# Reshaping a minibinder against KIF-binding protein

Target, KIF-binding protein from Neoptera: MFQDAETMHLKAIAIKEELLGPEDYEVGLSIGHLASLYNYHMNMHCAAEKLYLRSISISLKLFGERYSGLEYDYRGLVHVFTQLKRHDRANHYNQLLQHWQELREQSKAEQQPALGDEQILPLCELHAKFFAPND

Starting binder: SEAKEELLRLLDRLEEAVERNAPASEIREIKEEILEFAREHFPEQFAYIVRGIGYVLRQWVDNKDEGVKEYNKAISEL

In silico complex, binder last:
């Protein structure tokens, strides 16, 4: 059952890497999900660590340190190192998670004043084109 | 503005390439051009644009393998 899920993740990642490139957003997303499968359901914590680090690398390269998705990776690594009884490493990722939260709060404050101009309306049109509820 | 119109043209190019099942190298090239343009001109909306491109490209990837299609469907429900 979990081995079936693992097989599907690995196949999807390989195909996405081939078609989209090894640092594509879709590759990073699938890598993060596989990391969580290993971490939370299969007790494969060392393997999960490697995958979380790769997911973080992709996210930082694409979006920088304020990206919303980094939360899952940092929380995942905290769990990994807690399970491995590497509490110095778990504390390190807790500190990164806290710093990330501070950056997110700063970004929210900076974004609100700018959202009321005409540029927002055209972006809503672009957003609708890509996020139209098709499913 | 001219930037918004150019982004729309680039997105249309990507969709057209996906529809005709263009070579992966061509699709990746168009993707990278969109990312470069969007990062420069739409930094506050960049994450939305990247996710929108991902949605379009996921449909193309789905056509390559039925198992990957099922995987992507499951992921979208998370």
């Amino acid at each position: 059952m979990f081995q079936d899920a693992e097989t599907m993740h690995l196949k999807a990642i390989a195909i996405k890497e081939e078609l989209l490139g090894p640092e594509d957003y879709e590759v990073g997303l699938s890598i993060g999900h596989l990391a969580s499968l290993y971490n939370y359901h299969m007790n494969m914590h060392c393997a999960a660590e490697k995958l979380y680090l790769r997911s973080i690398s992709i996210s930082l390269k694409l979006f920088g340190e304020r990206y919303s998705g980094l939360e899952y990776d940092y929380r995942g690594l905290v769990h990994v190192f807690t399970q491995l009884k590497r509490h110095d490493r778990a504390n390190h990722y807790n500190q990164l998670l806290q710093h990330w939260q501070e950056l997110r709060e700063q970004s929210k404050a900076e974004q609100q004043p700018a959202l009321g101009d005409e540029q927002i309306l055209p972006l809503c049109e672009l957003h609708a084109k890509f996020f139209a509820p098709n499913d | 503005s001219e930037a918004k119109e150019e982004l729309l043209r680039l997105l249309d190019r990507l969709e057209e390439a996906v529809e005709r099942n263009a070579p992966a190298s061509e699709i990746r090239e168009i993707k990278e051009e969109i990312l470069e343009f969007a990062r420069e001109h739409f930094p506050e909306q960049f994450a939305y644009i990247v996710r929108g491109i991902g949605y379009v490209l996921r449909q193309w990837v789905d056509n390559k393998d039925e198992g990957v299609k099922e995987y992507n469907k499951a992921i979208s429900e998370l």

All structures and binding effects described here were computed rather than measured.

## 1. R51W/W60M

The takeaway for R51W/W60M was that predicted binding held steady. In binder helix 3, tryptophan 51 kept the arginine's contact with target Y25 but traded F131 for L115, G116 and E118. The slimmer methionine 60 retained target L19 and lost L20. These exchanges may have balanced out, and the starting design remained the current lead.

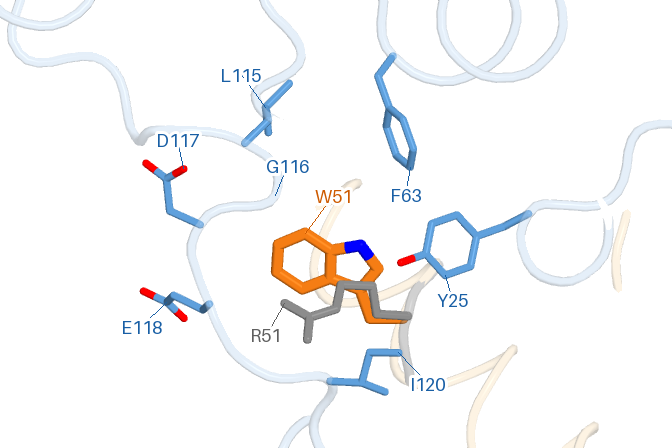
R51W is shown with the old side chain gray, the new one orange, and target residues including Y25, L115 and E118 blue. These views use one predicted model apiece and draw its polar contacts as dashes; the text counts only contacts that most of the models share.

## 2. V50F/L57Y/G67A

Between the current lead and V50F/L57Y/G67A, the better predicted binder was the lead, by far. In binder helix 3, V50 had rested against target Y25 and F63, and binder L57 against target L20, while G67 in helix 4 grazed target M8. Every swap added bulk, so crowding was plausible, but the mutant could not be placed reliably enough to tell.

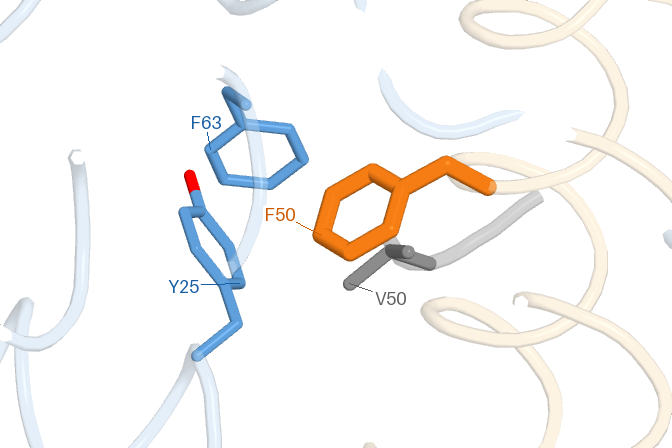
V50F is shown with target Y25 and F63.

## 3. G54M/R58M/V61G

With the current lead as the baseline, G54M/R58M/V61G sharply lowered predicted affinity. These helix 3 swaps put bulk near target E26, removed the charge behind binder R58's salt bridge to it, and deleted the valine side chain covering target L19 and L20. No trustworthy complex emerged to separate their effects.

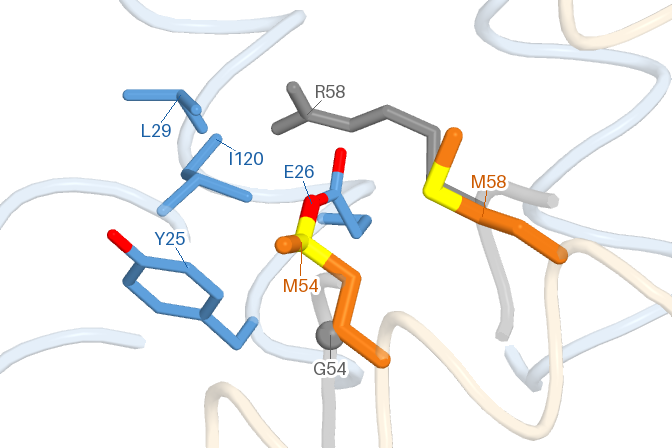
G54M and R58M are shown with target Y25, E26, L29 and I120.

## 4. D12E/L35M/V68I

In the modelled complex, D12E/L35M/V68I was an affinity-neutral change. Binder position 12 in helix 1 lost its salt bridge to target K129, and methionine 35 in helix 2 only brushed target L62. In helix 4, isoleucine 68 kept target A12 and exchanged I15 for M8 and K11. The K129 pairing appeared dispensable.

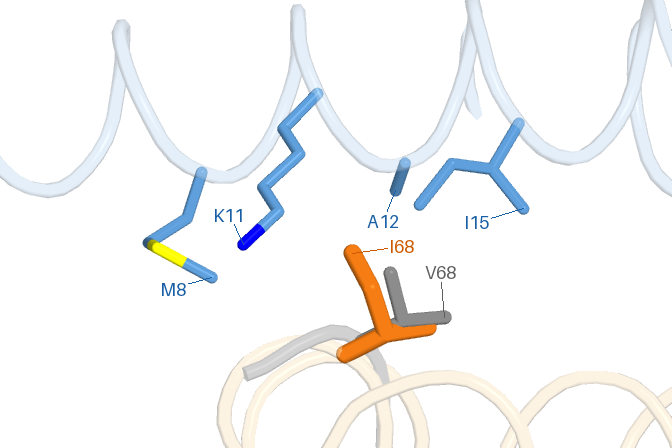
V68I is shown with target M8, K11, A12 and I15.

## 5. A24G/R28Q/I75V

Where A24G/R28Q/I75V was made, predicted affinity fell. In binder helix 2, glycine 24 scarcely reached target L19, and glutamine 28 kept the arginine's hydrogen bond to the L19 backbone but lost that to E18. Valine 75 in helix 4 retained target H33 without L29. Thinner packing and glycine's poor helix propensity may have added up, but no swap was isolated.

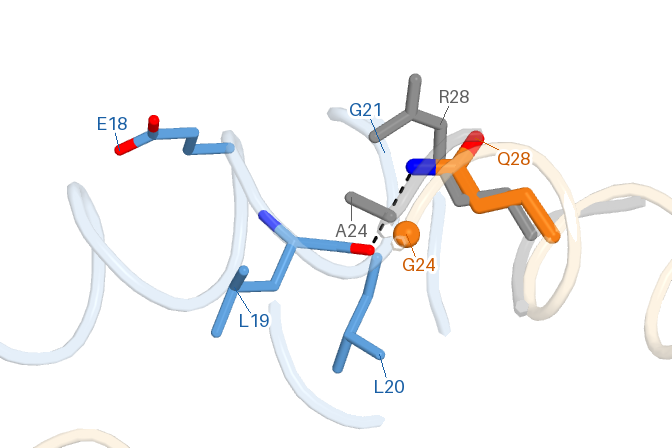
R28Q and A24G are shown with target E18, L19, L20 and G21.

## 6. L8I/Q45A/D65N

The binder bearing L8I/Q45A/D65N was predicted to perform like the current lead. Neutralizing loop position 65 removed its salt bridge to target K11 but preserved packing against I15. Isoleucine 8 in helix 1 met target H127, while position 45 in helix 3 moved from target L123 to F130. The lost charge pair was apparently minor or compensated.

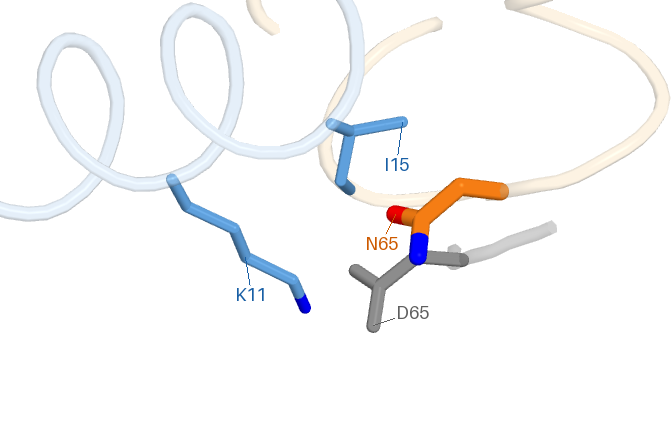
D65N is shown with target K11 and I15.

## 7. L8W/F42Y

For L8W/F42Y, the computed verdict was essentially unchanged binding. Both binder positions had only skimmed the target. Tryptophan 8 now hydrogen-bonded to target H127 and lay against H127 and F131, while tyrosine 42, in a loop, also reached F131. The contacts did not explain why this brought no benefit.

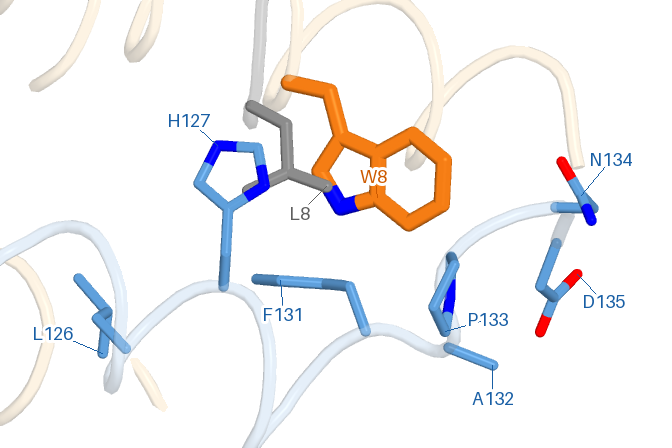
L8W is shown with target residues including L126, H127 and F131.

## 8. Q45K/I75T/L78W

Of the current lead and Q45K/I75T/L78W, neither was predicted to bind clearly better. Lysine 45 met target F130 in place of L123, and the smaller, polar threonine 75 lost target L29. At the binder's tip, tryptophan 78 spanned target H9 as well as H33, possibly offsetting that loss.

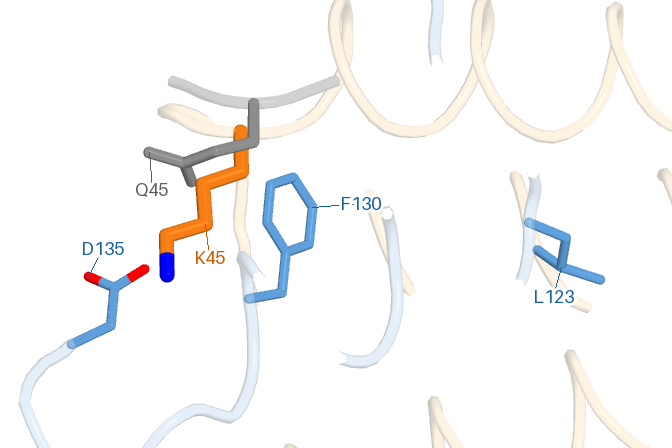
Q45K is shown with target L123, F130 and D135.

## 9. L11S/L35G

Relative to the current lead, L11S/L35G lowered expected affinity. Binder L11 in helix 1 had leaned on target F130, whereas serine touched L123 and hydrogen-bonded to H127. Position 35 had no stable target contact before or after. Replacing both leucines with small residues may have weakened the binder's own helical bundle as well as its nonpolar face.

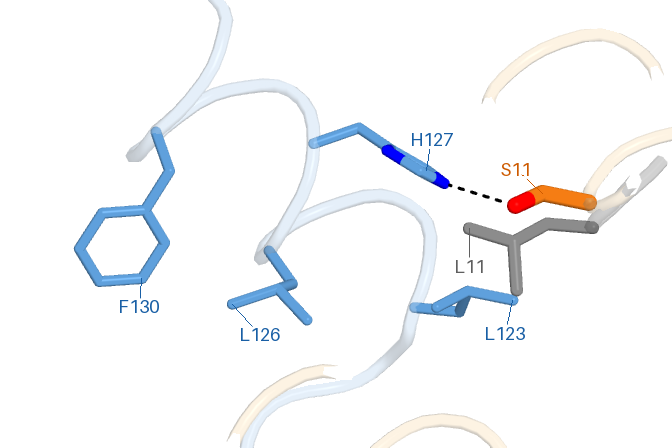
L11S is shown with target L123, L126, H127 and F130.

## 10. R58K/D65S

R58K/D65S was modelled as an affinity-reducing change. Lysine 58 failed to keep the salt bridge to target E26, serine 65 lost the one to target K11, and the binder shifted. Since mutant 6 had tolerated losing the K11 pairing, R58K was the likelier cause. Lysine preserves charge but lacks arginine's reach and broad hydrogen-bonding group.

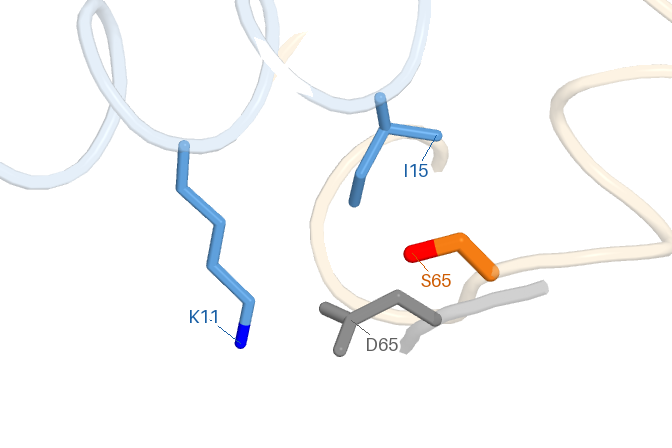
D65S is shown with target K11 and I15.

## 11. L8G/R39K/F42M

With L8G/R39K/F42M in place, predicted affinity was preserved. Binder positions 8 and 42 had little target contact to lose. In helix 2, lysine 39 gave up the arginine's hydrogen bond to the target L62 backbone and merely grazed K61, suggesting that this bond was not essential.

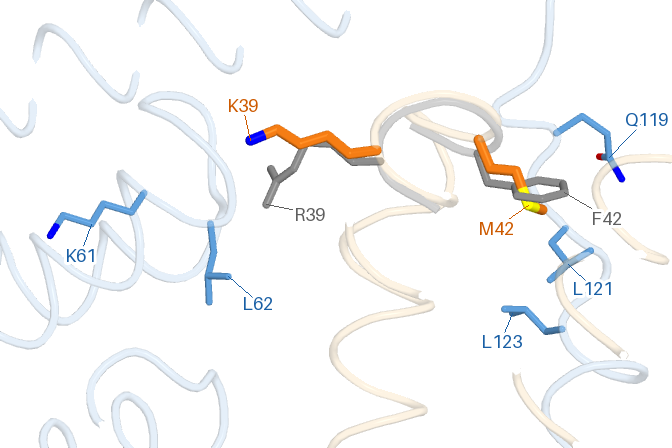
F42M and R39K are shown with target residues including K61, L62 and Q119.

## 12. R39Y/V50L/G52M

The binder bearing R39Y/V50L/G52M fell far short of the current lead in predicted binding. Binder R39 had bonded to the target L62 backbone, binder V50 had sat against target Y25 and F63, and glycine 52 in helix 3 had skimmed target F130 and F131. The new shapes may have fitted poorly, but without a dependable model the cause stayed unresolved.

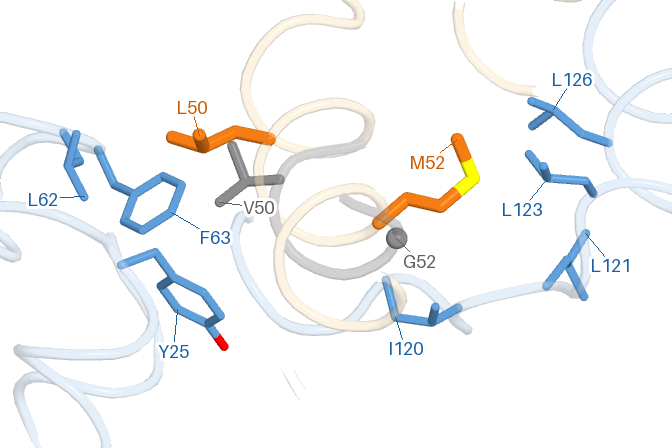
V50L and G52M are shown with target residues including Y25, F63 and L121.

## 13. K4T/V50F

The upshot of K4T/V50F was that modelled binding stayed level. Threonine 4 in helix 1 reached target F131. Phenylalanine 50 kept target Y25 and F63 and added L62, although binder A47 lost its contact with F63. A ring could evidently fit here, pointing to L57Y, G67A or the combination as the trouble in mutant 2.

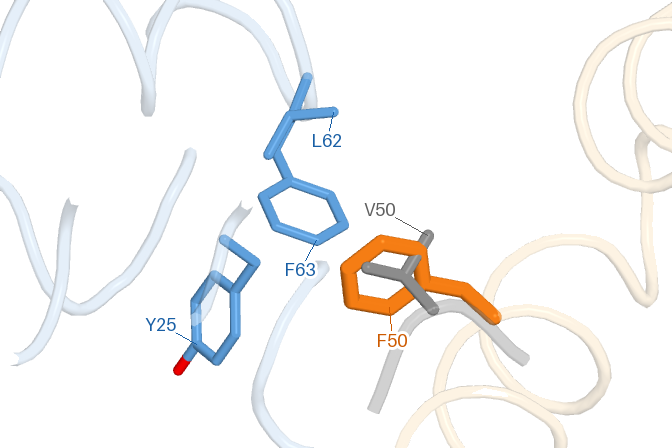
V50F is shown with target Y25, L62 and F63.

## 14. K31E/Y48F

Between the current lead and K31E/Y48F, the better predicted binder was the lead. Binder K31 in helix 2 had formed a salt bridge with target D24 and a hydrogen bond to the L20 backbone. Glutamate lost both and put like charges together. Position 48 in helix 3 also lost its packing against target H127 and F131. Repulsion was a plausible cause, though Y48F could have contributed.

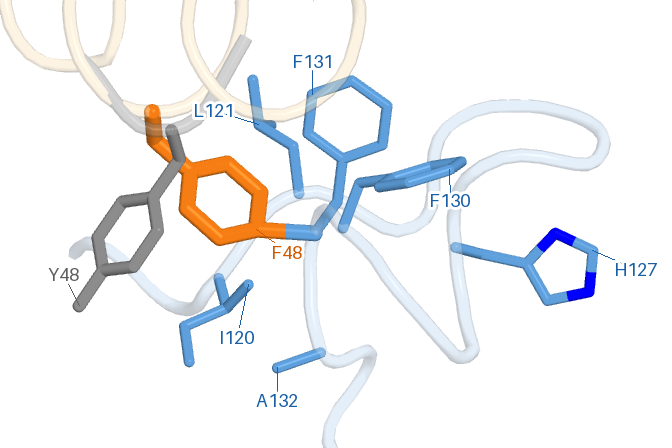
Y48F is shown with target residues including L121, H127 and F131.

## 15. R28L/L78I

Against the current lead, still the starting design, R28L/L78I kept predicted affinity at baseline. Leucine 28 stayed against target L20 but could not hydrogen-bond to the E18 and L19 backbone, and isoleucine 78 lost target H33. This made lost hydrogen bonding alone an unlikely explanation for mutant 5.

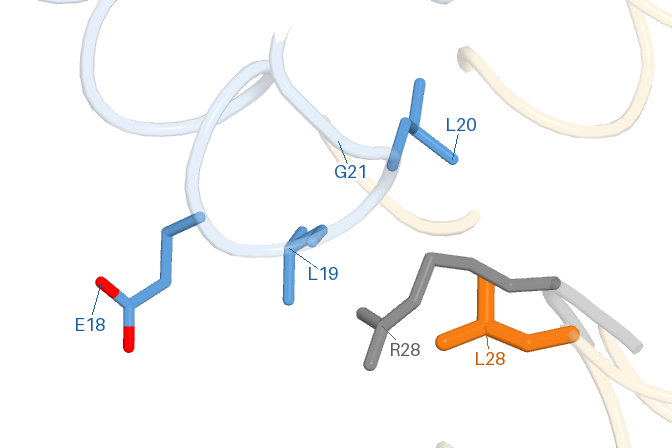
R28L is shown with target E18, L19, L20 and G21.

## 16. G52S/Y55L

In the computed complex, G52S/Y55L was an affinity-enhancing change. Both helix 3 positions had made only glancing contact near the target's C-terminus. Serine 52 now hydrogen-bonded to the backbone of target L121, while leucine 55 nestled against target I120 and L121. Binder helix 1 also gained contacts with target L123, F130 and F131.

A loop can offer unpaired backbone groups beside greasy side chains, which may be why a small hydroxyl and an aliphatic neighbor suited this one. Neither swap was tested alone, and both were carried into the new current lead.

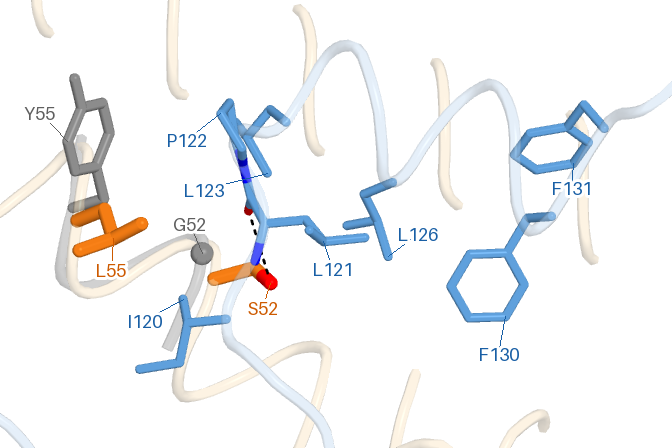
Y55L and G52S are shown with target residues including I120, L121 and P122.

## 17. E44P/A47S

When E44P/A47S was added, expected affinity was maintained. Early in binder helix 3, proline 44 touched target P113 as glutamate had, and proline is often tolerated in a helix's first turn. Serine 47 kept target F63 and traded L115 packing for a hydrogen bond to the G116 backbone, apparently an even exchange. Neither swap was kept.

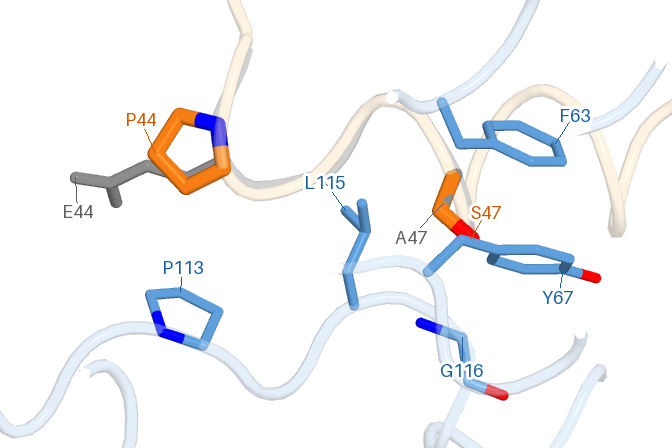
A47S and E44P are shown with target residues including F63, P113 and G116.

## 18. L11F/Y48R/V61A

The binder bearing L11F/Y48R/V61A was predicted to outperform the current lead, and replaced it. Phenylalanine 11 offered a larger nonpolar surface to target L123 and L126, which leucine had also touched in the lead. Arginine 48 kept target E118 and L126 but left L121, K129 and F130. Its charge may have suited the acidic E118, though no salt bridge appeared.

Alanine 61 surrendered close packing against target L19 and L20, while binder I53, K64 and Y71 gained target L123, I15 and A5, respectively. The contacts did not reveal which swap helped.

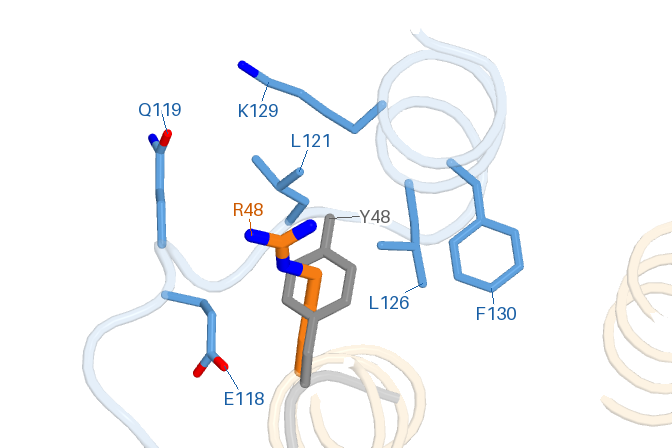
Y48R is shown with target residues including E118, L121 and L126.

## What this target wants from a binder

The best design carried L11F/Y48R/G52S/Y55L/V61A and was predicted to bind far better than the start, with a confidently modelled interface.

Final binder: SEAKEELLRLFDRLEEAVERNAPASEIREIKEEILEFAREHFPEQFARIVRSIGLVLRQWADNKDEGVKEYNKAISEL

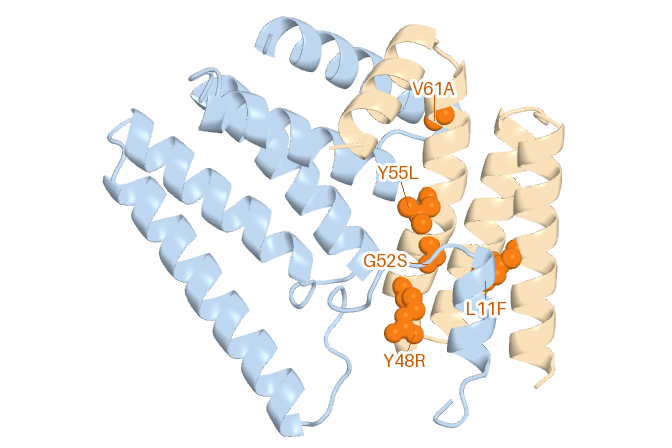
The final complex is shown with the target pale blue, the binder pale orange, and side chains that differ from the start as orange spheres.

The predictions favor an interface centered on binder helix 3, with a small hydrogen-bonding serine at 52 and an aliphatic leucine at 55 engaging target I120 to P122. They also favor, as a set, a large hydrophobe at 11 against target L123 and L126, arginine at 48 beside target E118, and alanine at 61.

Elsewhere, they support keeping binder R58 opposite target E26, binder K31 opposite target D24, a hydrophobe at 50 against target Y25 and F63, and nonpolar cover from 57 and 60 over target L19 and L20. Binder positions 8, 42, 45 and 78 appear permissive.

They argue against an acid at 31, replacing arginine 58, stripping the hydrophobes from 11 and 35 together, and putting methionine at 52 or 54. Each warning is an inference from swaps made in combination.